Designing a nanobody against a Streptomyces Lrp/AsnC regulator

Target, a Streptomyces Lrp/AsnC family transcriptional regulator or one domain of it: MIRGYTAVIEDSRAGMLQAFIEIRLLGATDSDEIEGIAESIPEIEESHSIAGTSDALLKLRVRDVKHLQQVINAVRRTGKVEGTKTFIIMNTWTRATARAGTP

Starting nanobody: QVQLVETGGGLVQTGGSLRLSCKASGRTSLIQIMGWFRQAPGKERDFVAKIYWDDGSTTYADSVKGRFTISRDNASNMVYLLMNNLKPEDTAVYYCAASQDWYEKATSVEQYSYWGQGTQVTVSS

Computed backbone of the complex, before any changes:
Amino acid sequence: MIRGYTAVIEDSRAGMLQAFIEIRLLGATDSDEIEGIAESIPEIEESHSIAGTSDALLKLRVRDVKHLQQVINAVRRTGKVEGTKTFIIMNTWTRATARAGTP
Amino acid sequence: QVQLVETGGGLVQTGGSLRLSCKASGRTSLIQIMGWFRQAPGKERDFVAKIYWDDGSTTYADSVKGRFTISRDNASNMVYLLMNNLKPEDTAVYYCAASQDWYEKATSVEQYSYWGQGTQVTVSS
């Protein structure tokens, strides 16, 4: 059984930095604005609305720390956030789920 | 972790000038903001000035506007506070501070995670 297309790796994304940006929205900014922020910034791959003292966690992929800084600036320049916290992902472990034979 | 070391404090006469320096070392690549705070005897630590690391934009406390200038040298991880026209009320321990987080308003002590040990500035009459 050949599972060739499931083994294709996007080489352009290999070796890039991954990070989270935790954001706190200004004032009474609607949580619906989170998706708009994410859509406006191509490096953001996921947006997660979260409960707690912050409003969202954005997952992103960048070439290096200088590029990460540009994304932080882009989030700031939306004018919709009052703060960001950044977490560089040093390593990722993912539990393999039972996906064998399912593309 | 980030380590901050201030230098340049001292005794100066009213109307004089002084330049404080702060060197950041350690994990400095994610610093978003650096700033200066000061603490006069018996008072809380008060905001003086800040600079956003990326674009160099600055904010000053009203009491120092037009007299103090914050500047940076990203290549050497240095921040400076040029203090002109010093007054006796500027007498304080001056602290360099850094944040790896970004804030739209960054004038509160709680927003800065890293602090130097401080340098004394004394302005005599």
């Amino acid at each position: 059984m050949i599972r060739g297309y499931t083994a294709v790796i996007e080489d352009s994304r290999a070796g890039m930095l991954q990070a989270f940006i935790e954001i706190r929205l200004l004032g009474a900014t609607d949580s619906d604005e989170i998706e708009g922020i994410a859509e406006s910034i191509p490096e953001i791959e996921e947006s997660h609305s979260i409960a707690g003292t912050s409003d969202a966690l954005l997952k992103l992929r960048v070439r290096d720390v200088k590029h990460l800084q540009q994304v932080i600036n882009a989030v700031r320049r939306t004018g919709k956030v009052e703060g960001t916290k950044t977490f560089i992902i040093m390593n990722t472990w993912t539990r393999a789920t039972a996906r064998a034979g399912t593309p | 972790q980030v380590q901050l070391v201030e230098t340049g404090g001292g005794l100066v006469q009213t109307g004089g000038s002084l330049r404080l320096s702060c060197k950041a070392s350690g994990r400095t690549s994610l610093i978003q903001i650096m700033g200066w705070f000061r603490q006069a005897p018996g008072k809380e630590r008060d905001f003086v000035a800040k600079i956003y690391w990326d674009d160099g934009s600055t904010t000053y406390a009203d009491s120092v506007k037009g007299r103090f200038t914050i500047s940076r040298d990203n290549a050497s991880n240095m921040v400076y506070l040029l203090m002109n026209n010093l007054k006796p009320e500027d007498t304080a321990v001056y602290y360099c501070a850094a944040s790896q987080d970004w804030y739209e308003k960054a004038t509160s002590v709680e927003q800065y995670s890293y602090w130097g040990q401080g340098t004394q500035v004394t302005v005599s009459s």

The site on the target spans a helix (Val65, Leu68, Gln69, Ile72, Asn73, Arg76), strand residues (Arg24, Glu82 through Thr86, Ile88) and the loop residues Leu26 and Val81. Numbering is sequential along each chain, and all mutations are in the nanobody. The structures and effects on binding described here come from computation, not from experiments. Each variant is built on and compared with the reference, the best design up to that point.

1. Q: What happens with Gln32 to Ile, Asp55 to Gln and Trp102 to Phe? In CDR1, Gln32 hydrogen-bonds to target Gln69 and touches Ile72. In CDR2, Asp55 forms salt bridges with target Arg76 and Arg77. In CDR3, Trp102 lies against target Arg76 and Val81 through Thr84, pairing backbones with Thr84. A: The variant is predicted to weaken binding greatly and is dropped. It has no reliable placement on the target, possibly because all three loops are disturbed together.

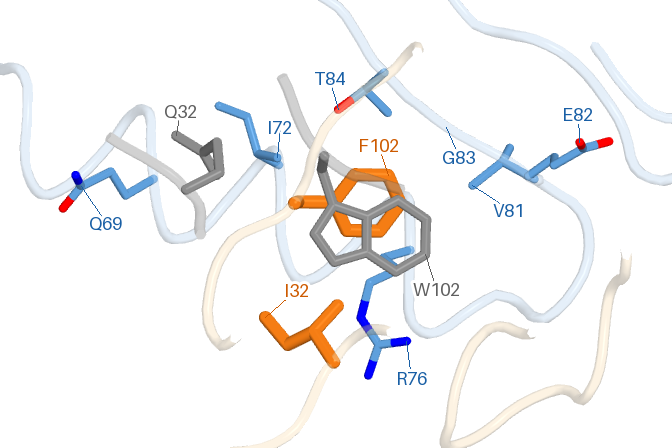
Trp102 to Phe and Gln32 to Ile, with old side chains gray, new ones orange, and target residues including Gln69, Arg76 and Thr84 blue. Throughout, dashed lines are the polar contacts of just the one model drawn; the text counts only contacts that most of the models share.

2. Q: How do Asp55 to Arg and Tyr103 to His fare? Asp55 pairs with the target's Arg76 and Arg77, while Tyr103 in CDR3 hydrogen-bonds to target Lys85. A: The predicted effect is strongly negative, so the starting design stays. No dependable complex emerges; a positive charge facing the target's arginines may be repelled.

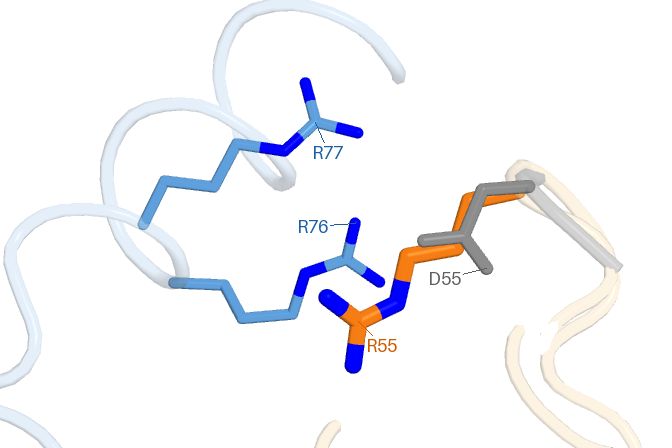
Asp55 to Arg near target Arg76 and Arg77, overlaid on the reference pose.

3. Q: What follows from Tyr52 to Leu, Asp55 to Tyr and Tyr103 to Phe? Tyr52 in CDR2 grazes target Arg76, Asp55 bridges to target Arg76 and Arg77, and Tyr103 bonds to target Lys85. A: This is expected to be a much weaker binder and is set aside. Its position is uncertain, though losing the charge at 55 and the hydroxyl at 103 could both contribute.

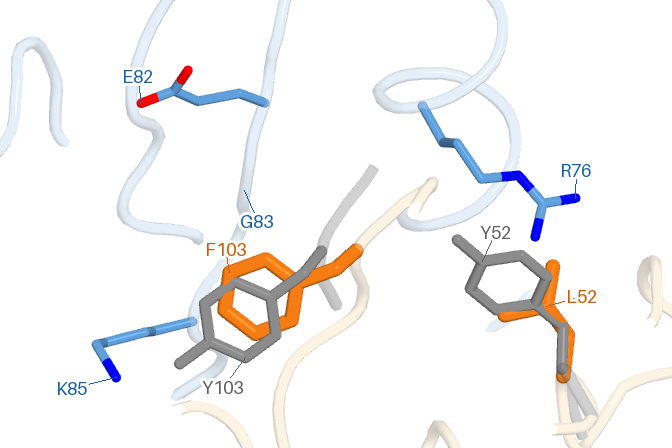
Tyr103 to Phe and Tyr52 to Leu near target Arg76, Glu82 and Lys85, overlaid on the reference pose.

4. Q: What about Tyr52 to Phe, Tyr103 to Trp and Glu104 to Arg? Tyr52 grazes target Arg76, Tyr103 bonds to target Lys85, and Glu104 in CDR3 rests against target Glu82, pairing backbones with it. A: These mutations are predicted to strengthen binding, and all enter the reference. Phe52 has no lasting contact, while Trp103 spreads over target Arg24, Gly83 and Lys85. Arg104 keeps the contacts with target Glu82, reaches Leu26 and hydrogen-bonds to the Val81 backbone. The larger ring probably covers more surface, and arginine may suit an acidic neighbor better than glutamate does.

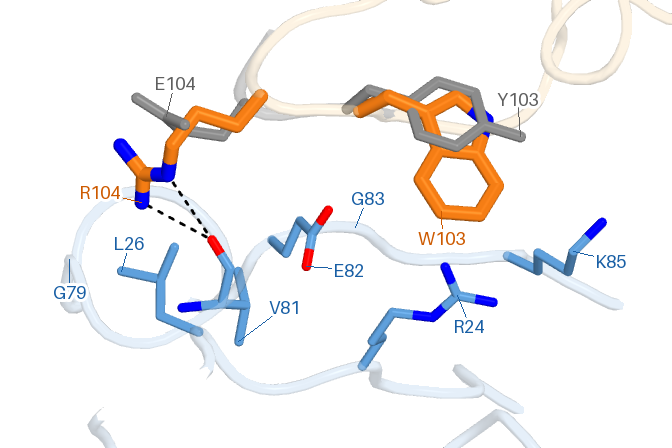
Glu104 to Arg and Tyr103 to Trp among target Arg24, Leu26, Val81, Glu82 and Lys85.

5. Q: What comes of Gln100 to Leu, Trp103 to Tyr and Arg104 to Lys? Gln100 in CDR3 has no consistent contact, Trp103 covers target Arg24, Gly83 and Lys85, and Arg104 meets target Leu26, Val81 and Glu82. A: Binding is predicted to weaken sharply, and the reference stands. The variant cannot be placed reliably. The smaller side chains at 103 and 104 are plausible causes, since those positions touch the target.

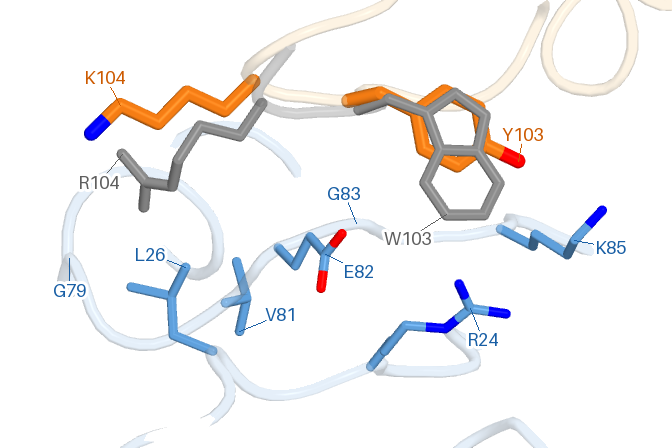
Trp103 to Tyr and Arg104 to Lys near target Arg24, Leu26 and Glu82, overlaid on the reference pose.

6. Q: How do Ser29 to Leu, Ile31 to Leu and Gln111 to Tyr fare? Ser29 in CDR1 brushes target Val65 and Gln69; Ile31 in CDR1 and Gln111 in CDR3 have no regular target partner. A: The predicted effect is positive, and all three are carried forward. Leu29 settles against target Val65, Leu31 skims target Gln69, and Tyr111 makes no stable contact. Hydrophobic packing at 29 is a reasonable explanation, though it is not tested alone.

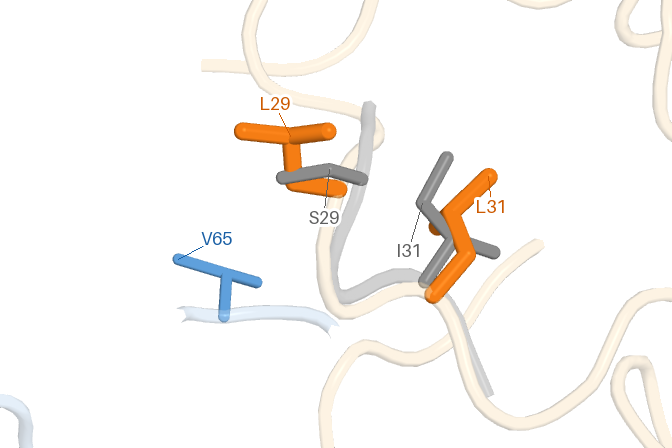
Ser29 to Leu and Ile31 to Leu, with target Val65.

7. Q: What happens with Asp54 to His and Val109 to Pro? Asp54 in CDR2 hydrogen-bonds to target Asn73, and Val109 in CDR3 has no persistent contact. A: Predicted binding is essentially unchanged, so neither is adopted. His54 touches and hydrogen-bonds to target Gln69, while Pro109 gains no partner. This could be an even exchange of polar contacts, or the mutations could offset each other.

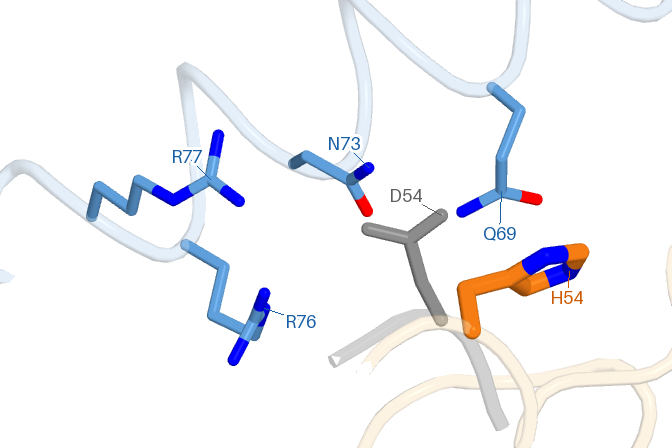
Asp54 to His beside target Gln69, Asn73, Arg76 and Arg77.

8. Q: What about Asp54 to Glu, Asp101 to Glu and Arg104 to Tyr? Asp54 bonds to target Asn73, Asp101 in CDR3 forms a salt bridge with target Lys85, and Arg104 meets target Leu26, Val81 and Glu82. A: The variant is expected to be a far weaker binder and is discarded. Glu101 keeps the bridge, but Glu54 touches target Gln69 and Asn73 without a hydrogen bond, and Tyr104 retains only target Glu82. The losses at 104 and 54 may both matter.

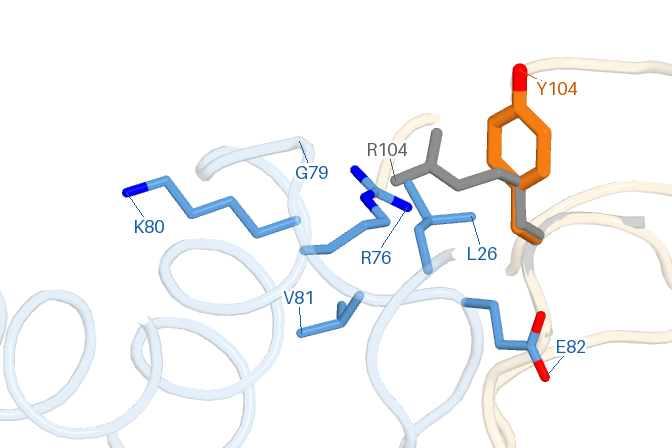
Arg104 to Tyr near target Leu26, Val81 and Glu82.

9. Q: What do Leu30 to Ile and Leu31 to Ile do? Leu30 in CDR1 nestles against target Leu68, Thr86 and Ile88, and Leu31 skims target Gln69. A: They are predicted to weaken binding and are not kept. Ile30 reaches only target Ile88 and Ile31 loses its light contact, although binder Asp54 gains a salt bridge with target Arg76. Isoleucine branches nearer the backbone and probably fills the space at 30 less well.

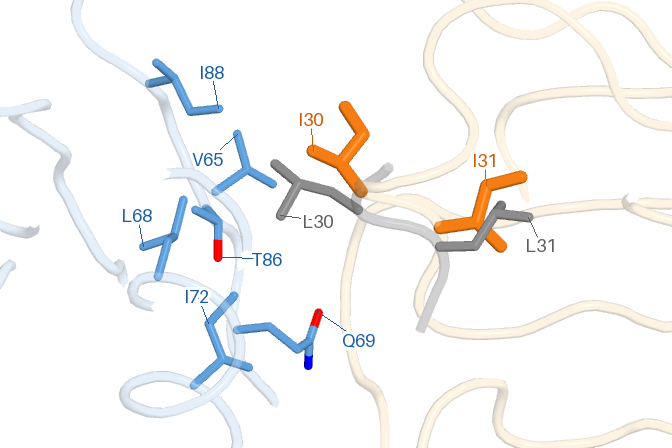
Leu30 to Ile and Leu31 to Ile, with target Leu68, Gln69, Thr86 and Ile88.

10. Q: What if Leu31 to Ile comes with Gln32 to Met? Both old residues meet target Gln69, Leu31 lightly and Gln32 through a hydrogen bond. A: The predicted effect is strongly negative, leaving the reference in place. Met32 leans on target Ile72, and Ile31 has no regular partner. Binder Leu30 loses target Leu68, Asp54 trades target Asn73 for Arg76, and Leu29 gains a backbone hydrogen bond to target Gln69. Nonpolar contact seems a poor substitute for the bond made by glutamine's amide.

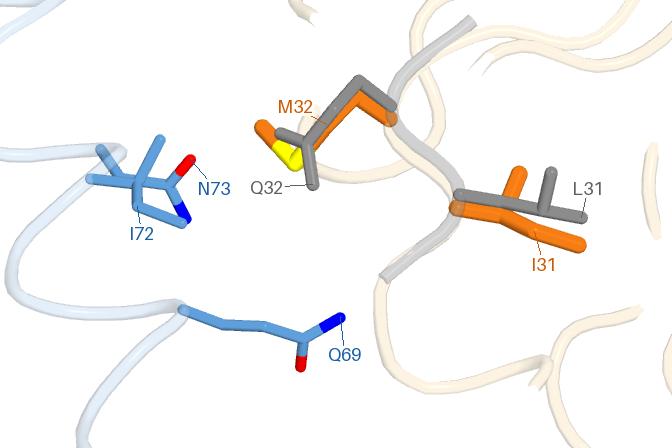
Gln32 to Met and Leu31 to Ile beside target Gln69, Ile72 and Asn73.

11. Q: What follows from Leu31 to Met, Asp55 to Leu and Trp103 to Phe? Leu31 skims target Gln69, Asp55 bridges to target Arg76, and Trp103 covers target Arg24 and Gly83. A: A weaker binder is expected, so the reference holds. Met31 makes no lasting contact, Leu55 touches target Arg76 without pairing charges, and Phe103 shifts to target Lys85, which loses its salt bridge with binder Asp101. Lost charge pairing and the smaller ring are both plausible costs.

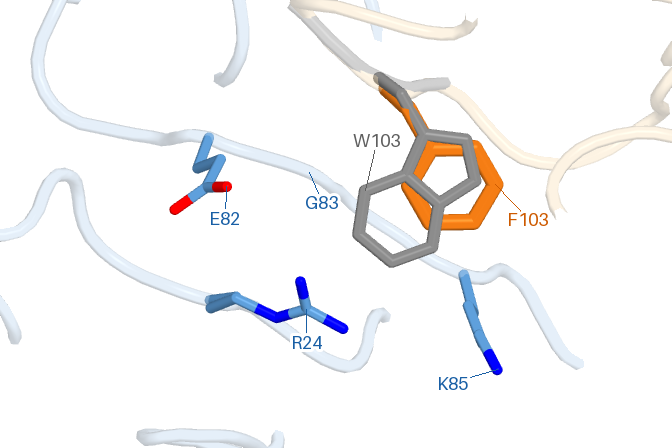
Trp103 to Phe among target Arg24, Glu82, Gly83 and Lys85.

12. Q: How do Gln32 to Met, Trp103 to Tyr and Arg104 to Lys fare? Gln32 bonds to target Gln69, Trp103 covers target Arg24 and Gly83, and Arg104 meets target Leu26, Val81 and Glu82. A: They are predicted to weaken binding greatly, and none is retained. Met32 exchanges its bond for contact with target Ile72, Tyr103 only brushes the strand, and Lys104 keeps just target Glu82. New links from binder Leu29 to target Gln69 and binder Asp54 to target Arg76 apparently cannot compensate. Positive charge alone may be insufficient at 104.

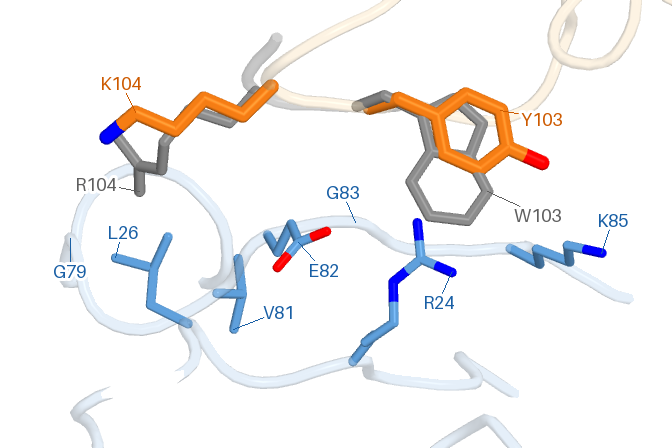
Arg104 to Lys and Trp103 to Tyr, with target Arg24, Leu26, Val81 and Glu82.

13. Q: What comes of Asp54 to His with Gln100 to Leu? Asp54 hydrogen-bonds to target Asn73, and Gln100 has no consistent contact. A: This variant is expected to be a stronger binder and becomes the reference. His54 again touches and bonds to target Gln69, while Leu100 finds no regular partner. The contrast with variant 7 suggests that Leu100 helps or Pro109 hinders, but the contacts do not explain the difference.

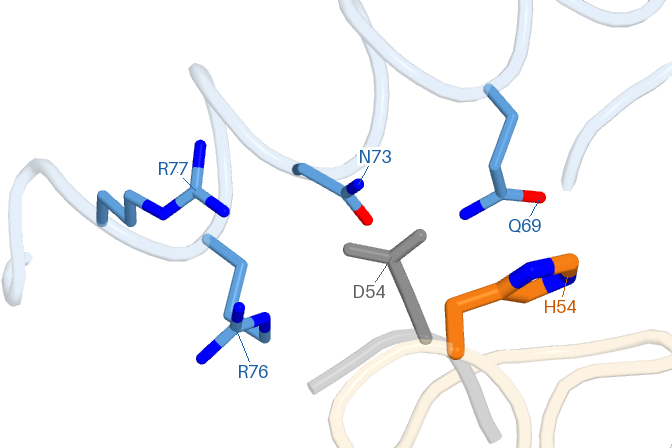
Asp54 to His beside target Gln69, Asn73, Arg76 and Arg77.

14. Q: What do Asp101 to Gln and Tyr111 to Asn do? Asp101 bridges to target Lys85, and Tyr111 now grazes target Glu82. A: The predicted effect is large and negative, and both are dropped. Gln101 touches target Lys85 without a salt bridge, binder Trp103 slips off that lysine, and Asn111 has no stable contact. The charge pair may help hold the lysine against the tryptophan ring.

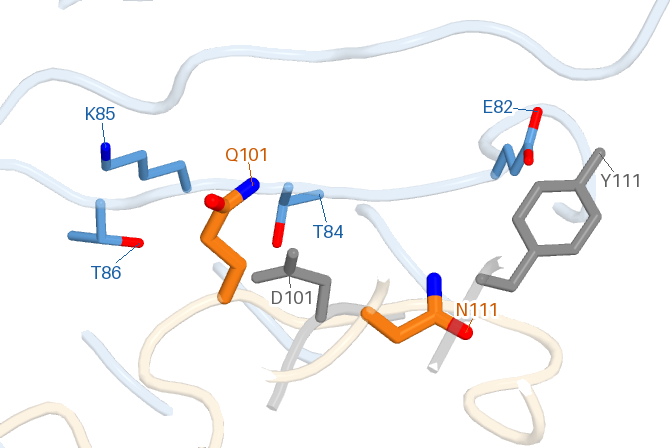
Asp101 to Gln and Tyr111 to Asn near target Glu82, Thr84, Lys85 and Thr86.

15. Q: What happens with Leu30 to Ile, Trp102 to Phe and Arg104 to Pro? Leu30 touches target Thr86 and Ile88, Trp102 lies along target Arg76 and Val81 through Thr84, and Arg104 meets target Leu26 and Glu82. A: Binding is predicted to weaken severely, so the reference stays. No trustworthy arrangement is found. Proline lacks a backbone NH and could disrupt pairing with the target strand, though the other mutations may contribute.

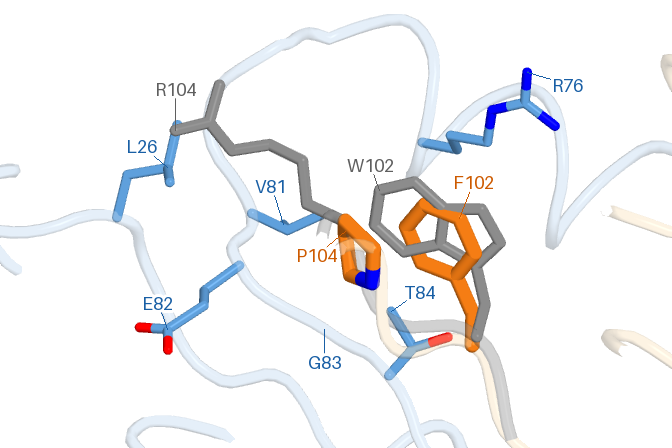
Trp102 to Phe and Arg104 to Pro, with target Leu26, Arg76, Glu82 and Thr84.

16. Q: What about Gln32 to Ser, Trp103 to His and Arg104 to Ile? Gln32 bonds to target Gln69, Trp103 covers target Arg24, Gly83 and Lys85, and Arg104 meets target Leu26 and Glu82. A: A much weaker binder is expected, and it is set aside. Ser32 merely brushes target Arg76, while His103 and Ile104 contact only target Glu82. Although binder Leu29 gains target Ile88, the shorter side chains seem unable to reach the former partners.

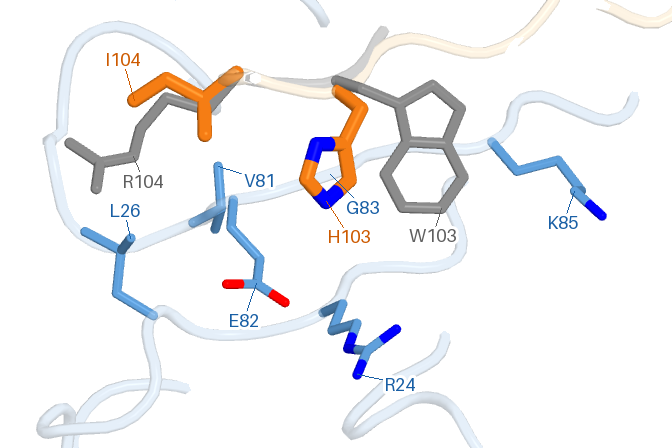
Arg104 to Ile and Trp103 to His among target Arg24, Leu26, Glu82 and Lys85.

17. Q: What follows from Gln32 to Ile, Trp102 to Gln and Tyr111 to Arg? Gln32 bonds to target Gln69, Trp102 lies against target Arg76 and the strand, and Tyr111 grazes target Glu82. A: The predicted effect is strongly negative, and nothing carries forward. The binding geometry is unresolved, but losing the broad ring at 102 and the amide at 32 is probably costly.

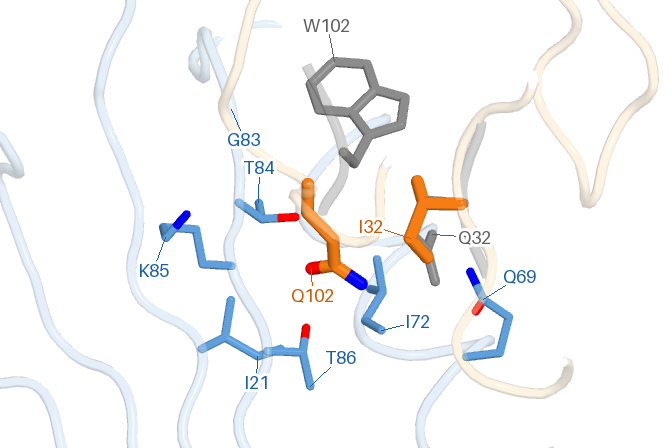
Trp102 to Gln and Gln32 to Ile near target Gln69, Ile72 and Thr84, overlaid on the reference pose.

18. Q: How do Leu30 to Tyr, Gln32 to Gly and Asp101 to Leu fare? Leu30 touches target Thr86 and Ile88, Gln32 bonds to target Gln69, and Asp101 bridges to target Lys85. A: They are predicted to weaken binding greatly and are discarded. The nanobody cannot be positioned with confidence. Tyrosine may crowd position 30, and neither glycine nor leucine offers the polar side chain it replaces.

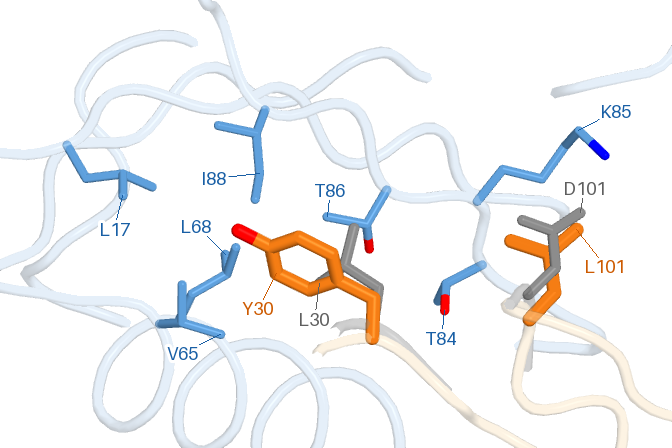
Asp101 to Leu and Leu30 to Tyr near target Leu68, Lys85 and Ile88, overlaid on the reference pose.

The best design overall is variant 13: QVQLVETGGGLVQTGGSLRLSCKASGRTLLLQIMGWFRQAPGKERDFVAKIFWHDGSTTYADSVKGRFTISRDNASNMVYLLMNNLKPEDTAVYYCAASLDWWRKATSVEYYSYWGQGTQVTVSS

It carries Ser29 to Leu, Ile31 to Leu, Tyr52 to Phe, Asp54 to His, Gln100 to Leu, Tyr103 to Trp, Glu104 to Arg and Gln111 to Tyr. It is expected to be a much stronger binder than the starting nanobody, with moderate confidence in its modelled interface.

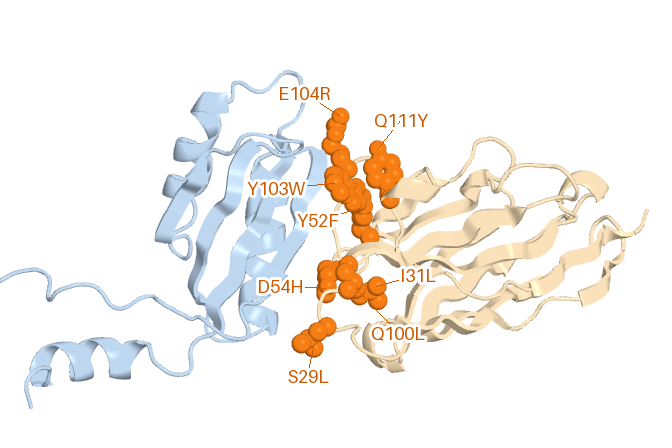
The whole final complex, with the target pale blue, the binder pale orange and side chains that differ from the start as orange spheres.

The predictions favor a CDR3 that pairs its backbone with target Glu82 and Thr84 and surrounds that strand with matching side chains. That means an acid at 101 for target Lys85, tryptophan at 102 against target Arg76 and the strand, tryptophan at 103 over target Arg24, Gly83 and Lys85, and arginine at 104 reaching target Leu26 and Glu82. In the other loops they favor leucines at 29 and 30 for target Val65 and Ile88, hydrogen bonding from Gln32 and perhaps His54 to target Gln69, and Asp55 opposite target Arg76.

Because the mutations come in groups, these individual preferences are inferences. The predictions argue against shrinking either tryptophan, removing the negative charge at 55 or 101, or replacing Gln32. Even conservative swaps, such as isoleucine at 30 or lysine at 104, appear only in variants predicted to bind more weakly.